# Fitting a helical minibinder to a fungal glutathione peroxidase

This site on an Agaricomycetes glutathione peroxidase posed a mixed chemical problem. Tyrosine and proline rings offered surface to bury, but they lay among charged side chains and exposed loop backbone, which are costly to strip of water unless they get new partners.

Target sequence: MGTNSSRAKGVPEGVSVQEYIDSLVNEHTITVFSKSYCPYCRSAKSLLQKEYADQDIEIVELDQLEDGSTIQDALEDKTGQRTVPNIFVKKQHIGGNDDTQAAHRAGKLKELLAV

Starting 71-residue minibinder: GEEELSEEERLRRAALDRAYEKIQEKWDPKFKALRDAGRSMQGRAILFLMLYEKLQQEMLKEMEEAKKAVQ

Backbone model:
């Protein structure tokens, strides 16, 4: 009947994967779709948690979710990017680690968060 | 309306994303296998952390090489 997997599902029953992603992005100031082992994810999370610690940061570790690959497919459909880290700030798609580091250096993240 | 990327930058970006995707798919099962093996009683704390860090460094090197290749 059920699975013996130690991993949980991310997407709730009766909710589309697109609705799930949209709810996270809309409910949280910063949303990071991540894999726990990925060095670029670690780099992006480190920056965000250090420089924007006062912000609502939601981190979704896709490698720890049964349906992580399905979520990644939907992220690609939504944004054109399947890879992690996949980062949203104030509902806007920022991109991956390089995009996030560059946006930080340029003061863009601070500008987005000030409104 | 917020996209200001040139066609060349979009193509370079797509190539990099494709390369990262292949690297991430290669490494996903390796890290899953390591996590599963770490549940054994034998040397799991110290050896697990050493191997985990080593694999992360190898993955990082592959991602950095892919980034250089699309410059």
């Amino acid at each position: 009947m059920g699975t013996n997997s130690s991993r949980a599902k991310g997407v709730p029953e009766g909710v589309s994967v697109q609705e799930y992603i949209d709810s996270l992005v809309n409910e949280h100031t910063i949303t990071v779709f991540s894999k726990s082992y990925c060095p670029y994810c670690r780099s992006a999370k480190s920056l965000l948690q250090k420089e924007y610690a006062d912000q609502d940061i939601e981190i979704v570790e896709l490698d720890q979710l049964e349906d992580g690959s399905t979520i990644q497919d939907a992220l690609e459909d939504k944004t054109g990017q399947r890879t992690v880290p996949n980062i949203f700030v104030k509902k806007q798609h920022i991109g991956g680690n390089d995009d996030t580091q560059a946006a930080h250096r340029a003061g863009k993240l601070k500008e987005l968060l000030a409104v | 309306g917020e996209e200001e990327l040139s066609e060349e930058e979009r193509l370079r970006r797509a190539a990099l994303d494709r390369a990262y995707e292949k690297i991430q798919e290669k490494w996903d099962p390796k890290f899953k296998a390591l996590r599963d093996a770490g549940r054994s009683m034998q040397g799991r704390a110290i050896l697990f952390l050493m191997l985990y860090e080593k694999l992360q460094q190898e993955m990082l090197k592959e991602m950095e090489e892919a980034k250089k290749a699309v410059q």

At the start, binder helix 1 ran past target K35, Y37 and the R82–V84 loop segment, while helix 2 covered target Y37 through Y40. Binder R13 and K67 paired with target D99 and D98, respectively.

All structures and binding outcomes here were computed, not measured. Each variant was built on and compared with the parent, meaning the best design up to that point. Residues belong to the binder unless labelled as the target's.

## 1. D17E+E21A

The D17E+E21A variant was predicted to bind better. D17 had only grazed the target loop, whereas the longer E17 rested against target Q81 and T83, hydrogen-bonding to T83 and to the backbone of target R82 and T83. A21 gave up a salt bridge to target R82 but removed a negative charge near target E76, and M63 lost contact with target C38. Better reach or less repulsion could explain the gain. Both mutations were kept.

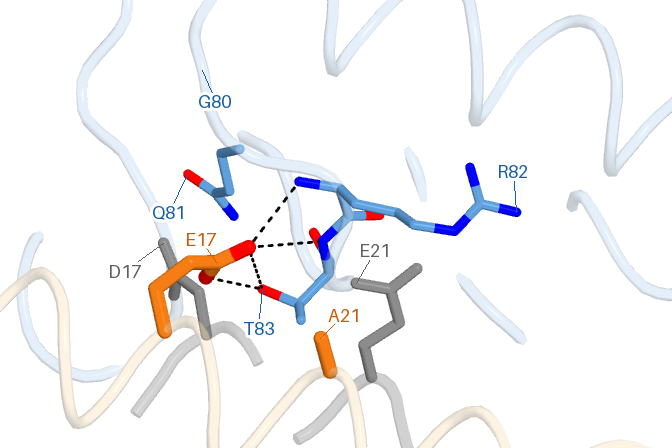
D17E+E21A beside target G80, Q81, R82 and T83, with old side chains gray, new ones orange and target residues blue. These views use one predicted model apiece and draw its polar contacts as dashes; the text follows the consensus of the predictions, so the two can differ.

## 2. E25K+G38A+R39A

E25K+G38A+R39A appeared to impair modelled binding. The charge reversal at position 25 broke a salt bridge with target R82, and Y20 slipped off target T83. Positions 38 and 39 had no lasting target contact before or after, though an indirect effect could not be excluded. The parent stayed.

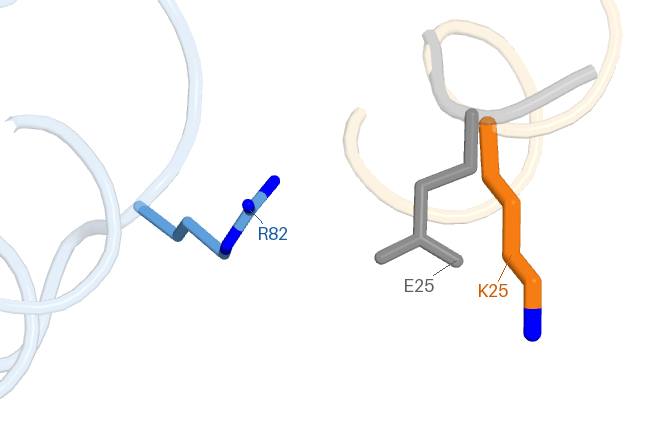
E25K with target R82.

## 3. R35K+M59N

Carrying R35K+M59N, the binder was predicted to be weaker than its parent. R35 had paired with target D63, and M59 had lain against target Y37 and P39. The variant could not be placed reliably, so its contacts were unknown. A short, polar asparagine was plausibly a poor cover for those rings, but neither mutation was isolated. Both were dropped.

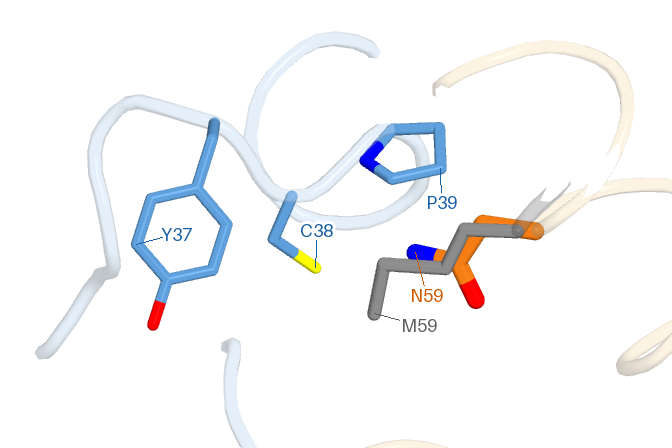
M59N near target Y37, C38 and P39.

## 4. Q56Y

With Q56Y introduced, predicted affinity fell. Glutamine had hydrogen-bonded to the backbone of target Y37, while tyrosine leaned on target P39. D28 and K32 gained packing against target Y37, and F31 against target P39, but Y20 left target Y40 and T83, and Y52 left target Y37. The bulky ring seemed to shift the whole interface, so Q56 was retained.

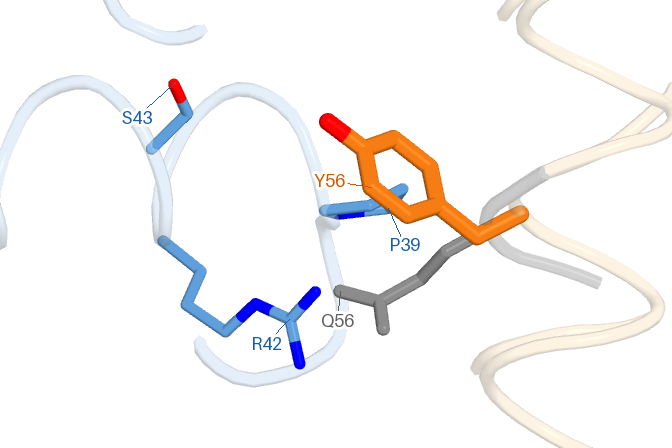
Q56Y with target P39, R42 and S43, the old binder overlaid on the new pose.

## 5. L16Q+Q24K+F31L

Incorporating L16Q+Q24K+F31L sharply reduced computed affinity and left no dependable pose. In the parent, L16 brushed target D98, F31 met target Y37, and Q24 touched target T83 while hydrogen-bonding to the target V84 backbone. Lysine may have been unwelcome near target K35, or the lost phenyl ring may have mattered. The set was discarded.

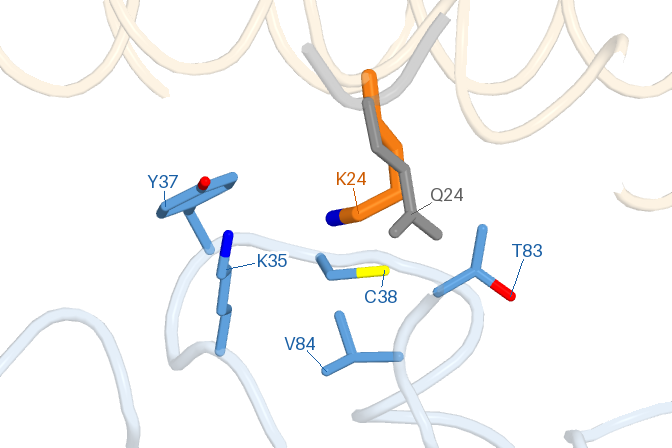
Q24K overlaid on the earlier pose, with target K35, Y37, C38, T83 and V84.

## 6. A21I

For the A21I variant, predicted binding was far worse. Alanine had just reached target T83, and with isoleucine no convincing complex emerged. A β-branched side chain probably crowded the loop, in a way the original flexible glutamate could avoid. Alanine stayed.

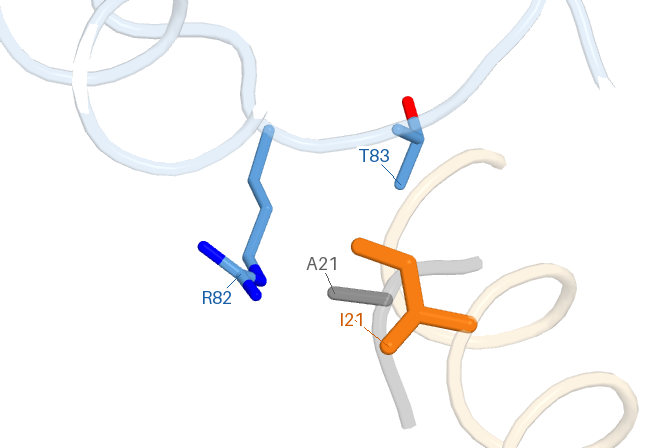
A21I on the earlier pose, next to target R82 and T83.

## 7. Y20F+A21G+M63Q

Y20F+A21G+M63Q appeared to impair modelled binding severely, with no trustworthy placement. Y20 had packed against target Y40 and T83, and phenylalanine lacked the hydroxyl for its hydrogen bond to target D98. Glycine tends to loosen helices, and glutamine put a polar group where M63 had covered target Y40. Any of these could have contributed, and none was kept.

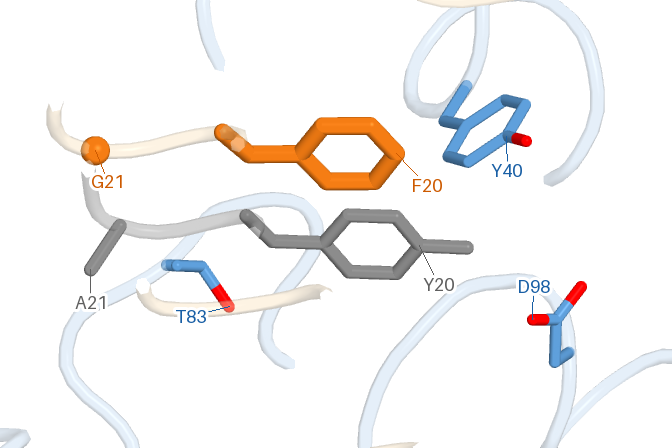
Y20F+A21G on the earlier pose, with target Y40, T83 and D98.

## 8. D28F+Q56Y

Carrying D28F+Q56Y, the binder was predicted to be much weaker than its parent, and its position was uncertain. D28 had formed a salt bridge with target K35 and a hydrogen bond with target Y37, whose backbone Q56 also held. Q56Y alone had cost less, suggesting that replacing the aspartate added damage. The pair was rejected.

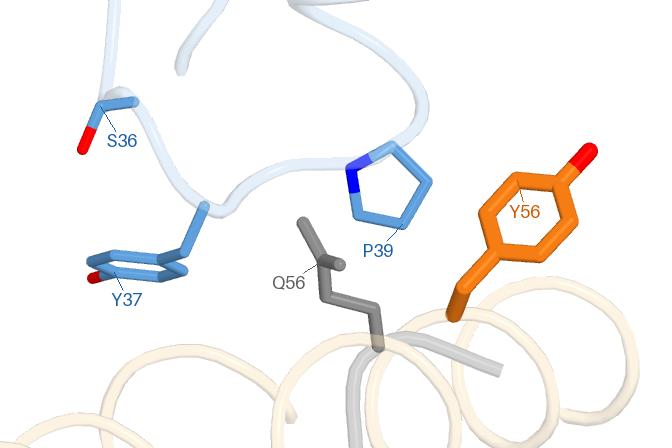
Q56Y on the earlier pose, beside target S36, Y37 and P39.

## 9. E17V+Y20L

With E17V+Y20L introduced, computed affinity fell. V17 only skimmed target Q81 and T83, without glutamate's hydrogen bonds to the loop. L20 still met target Y40 but lost target T83 and D98, and K67 stopped packing against that aspartate. The aliphatic replacements apparently could not make up for the lost reach and polar bonds, and the parent stood.

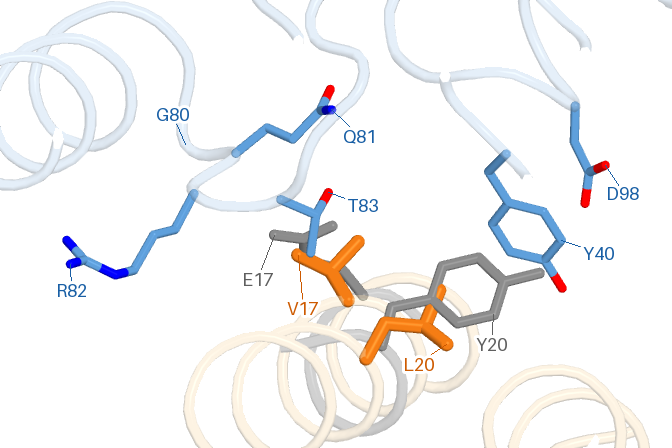
E17V+Y20L among target Y40, G80, Q81, R82, T83 and D98.

## 10. R13K+D36E

Incorporating R13K+D36E boosted predicted affinity. K13 made the same salt bridge to target D99 as arginine had, and position 36 had no persistent target contact in either form. The contacts did not explain the gain, but both mutations were carried forward.

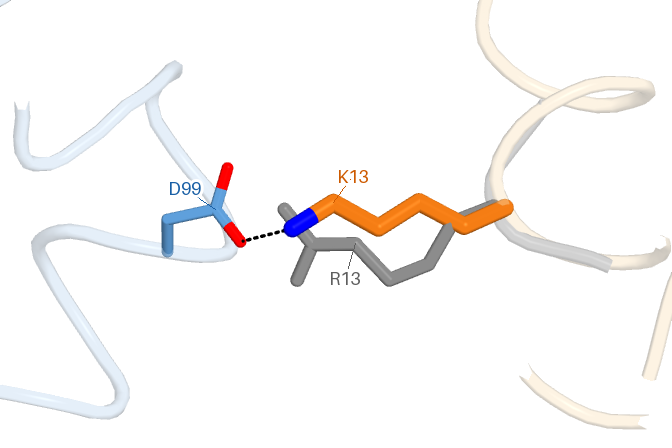
R13K with target D99.

## 11. Q24E

The Q24E variant was predicted to bind better. E24 preserved the packing on target T83 and the hydrogen bond to the target V84 backbone. It added packing and a salt bridge with target K35, plus a hydrogen bond to target Q72.

Elsewhere, the Y20 bond to target D98 and the E25 bridge to target R82 disappeared, as did an unfavorable approach of R35 to target R7. Adding a complementary charge with almost no change in shape probably drove the gain. E24 joined the parent.

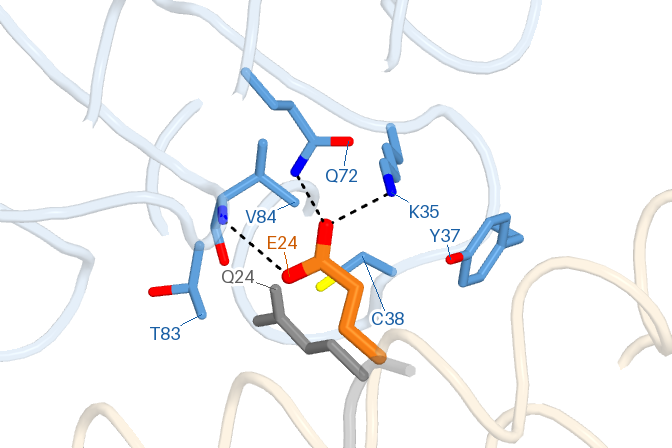
Q24E among target K35, Y37, C38, Q72, T83 and V84.

## 12. A15L

A15L appeared to impair modelled binding greatly. A15 had no regular contact with the target, yet the leucine variant could not be positioned reliably. The contacts offered no explanation, and the mutation was dropped.

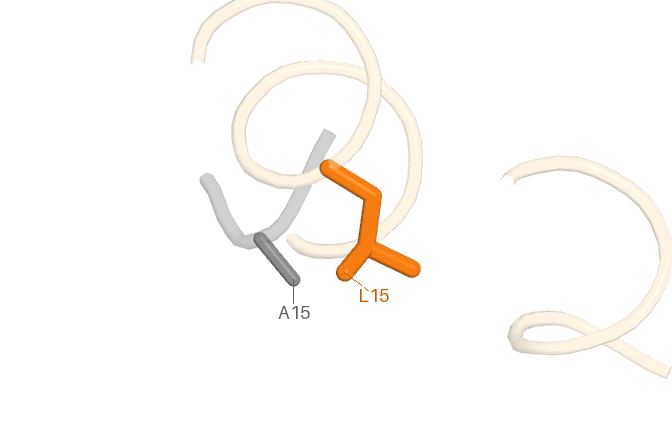
A15L on the earlier pose, with no target residue close enough to draw.

## 13. D28F

Carrying D28F alone, the binder was predicted to be far weaker than its parent, with no credible pose. Phenylalanine could supply neither the salt bridge to target K35 nor the side-chain hydrogen bond to target Y37. This spot seemed to need a small polar partner despite the neighboring aromatic ring, so D28 remained.

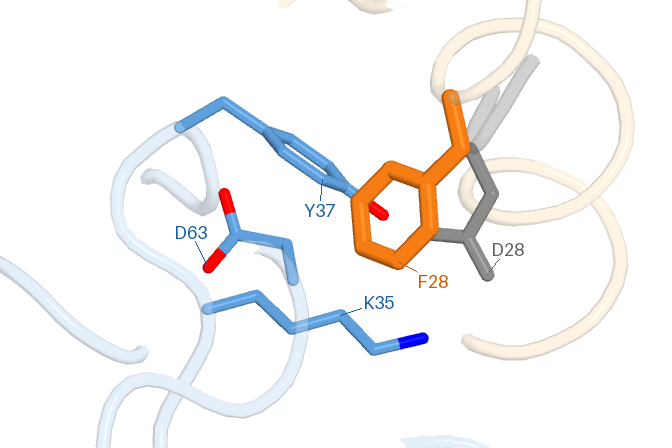
D28F on the earlier pose, with target K35, Y37 and D63.

## 14. A21E+L60I

With A21E+L60I introduced, predicted affinity fell steeply. E21 packed against target T83 and again put negative charge near target E76, now without its original bridge to target R82. I60 touched target P39 and Y40 as leucine had, but E24 lost packing on target K35 and M59 on target P39. Repulsion was a reasonable suspect, though branching at position 60 could also have hurt. Neither was kept.

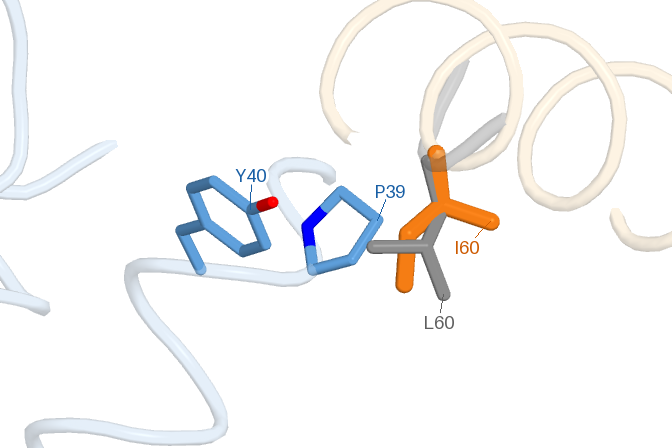
L60I against target P39 and Y40.

## 15. P29A+M63L

Incorporating P29A+M63L raised computed affinity. L63 took over methionine's contact with target Y40, while position 29 remained without a target partner. D28 gained a backbone hydrogen bond with target Y37, and M59 reached target C38. Removing a proline may have regularized helix 1, or leucine may have fitted more snugly. Both entered the parent.

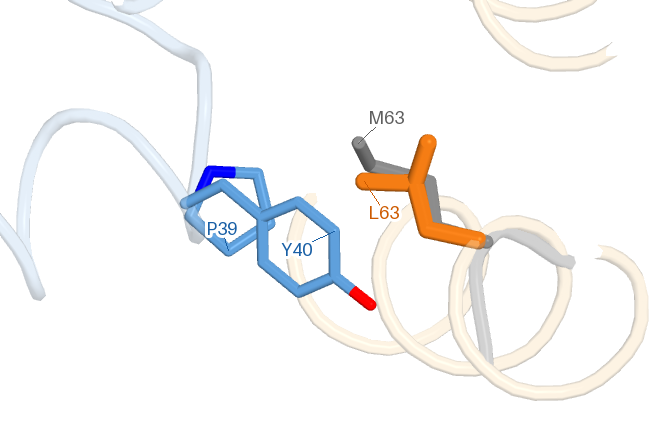
M63L beside target P39 and Y40.

## 16. I46R

For the I46R variant, predicted binding was about the same. Neither side chain engaged the target from this helix 2 position, which was consistent with such a large chemical change mattering little. I46 was retained.

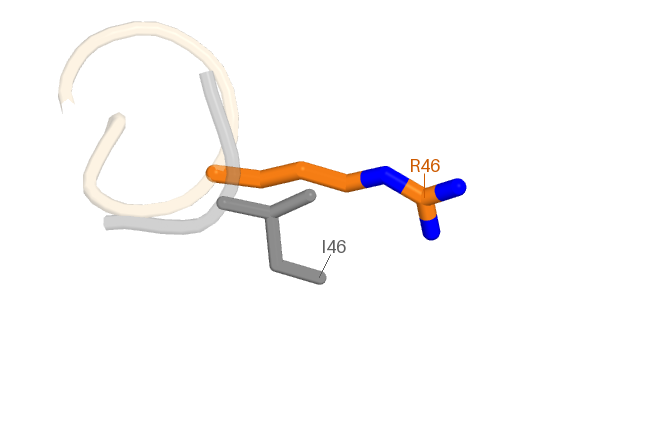
I46R, with no target residue near enough to show.

## 17. R35A+Q42P+Y52N

R35A+Q42P+Y52N appeared to improve modelled binding. A35 gave up the salt bridge to target D63, N52 gave up packing on target Y37, and loop position 42 had no steady contact either way. E53 gained a salt bridge to target R42, and Q56 now packed against target Y37, although the backbone hydrogen bonds linking that tyrosine to D28 and Q56 were lost.

Smaller side chains may have let the helices resettle, or proline may have stiffened the connecting loop. All three were carried forward, with the credit unresolved.

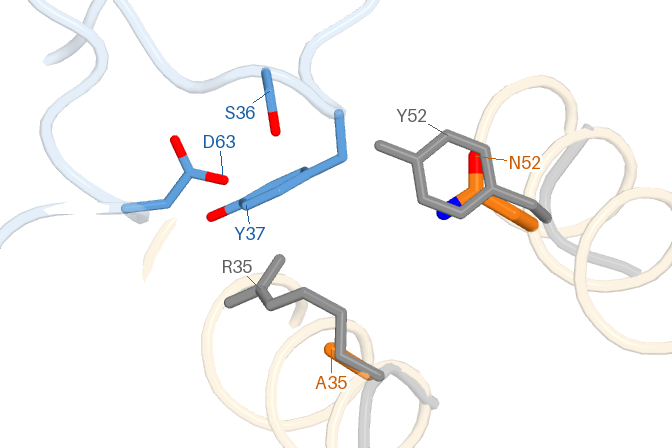
Y52N+R35A near target S36, Y37 and D63.

## 18. G1S

Carrying G1S, the binder was essentially unchanged from its parent in predicted binding. The N-terminal residue made no lasting target contact as either glycine or serine, and glycine stayed.

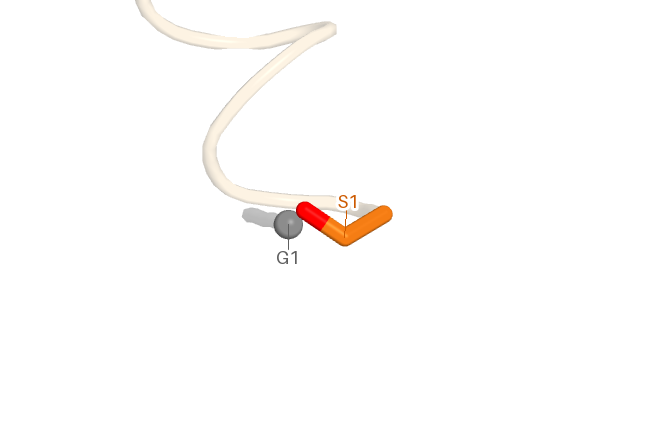
G1S, with no target residue within drawing range.

## 19. Y20N+W27S

With Y20N+W27S introduced, predicted affinity fell sharply, and no reliable complex remained. Y20 had lain against target Y40 and T83, while W27 only brushed target Y37. Swapping large aromatics for small polar residues probably removed interface packing, and perhaps support within the binder too. The parent was kept.

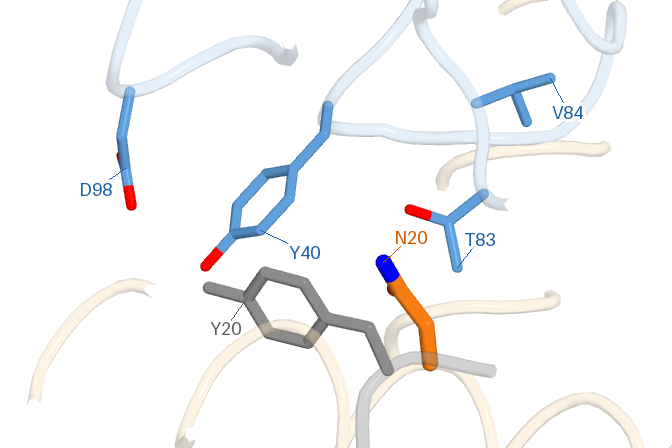
Y20N on the earlier pose, with target Y40, T83, V84 and D98.

## The final design and what the target wants

The best design was variant 17, which carried R13K+D17E+E21A+Q24E+P29A+R35A+D36E+Q42P+Y52N+M63L relative to the start. It was predicted to bind far better than the starting design, with a confidently modelled interface.

Final sequence: GEEELSEEERLRKAALERAYAKIEEKWDAKFKALAEAGRSMPGRAILFLMLNEKLQQEMLKELEEAKKAVQ

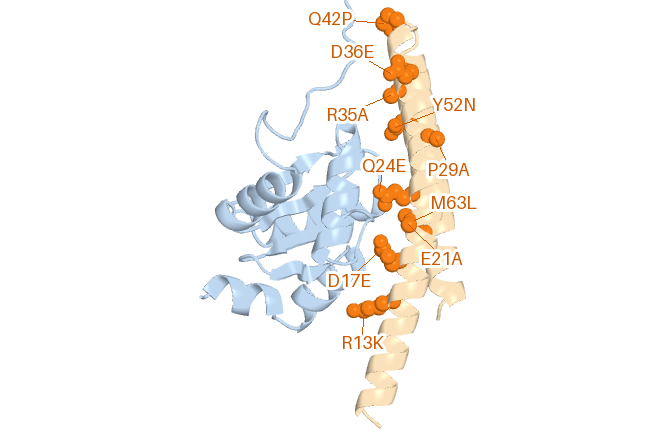
The whole final complex, with the target pale blue, the binder pale orange and side chains that differ from the start as orange spheres.

On helix 1, the predictions favor a row of carboxylates: E17 reaching the backbone of target R82 and T83, E24 linking target K35, Q72 and V84, and D28 meeting target K35 and Y37. Single mutations support the choices at 24 and 28, while the evidence at 17 comes from combinations. The favored design also keeps aromatic Y20 against target Y40 and T83, F31 against target Y37, and a small alanine at 21.

On helix 2, the predictions favor nonpolar M59, L60 and L63 over target Y37 through Y40, with glutamine at 56 and E64 hydrogen-bonding to target Y40. Complementary charges border the interface, with K13, E53 and K67 facing target D99, R42 and D98, respectively.

The clearest things to avoid are isoleucine at 21, phenylalanine at 28, tyrosine at 56 and, for unexplained reasons, leucine at 15. Less directly, the predictions disfavor an acid at 21, lysine at 24 or 25, replacing Y20, and polar amides at 59 or 63. Overall, they favor nonpolar cover for the target's rings, with well-placed acids for its lysine and exposed loop backbone.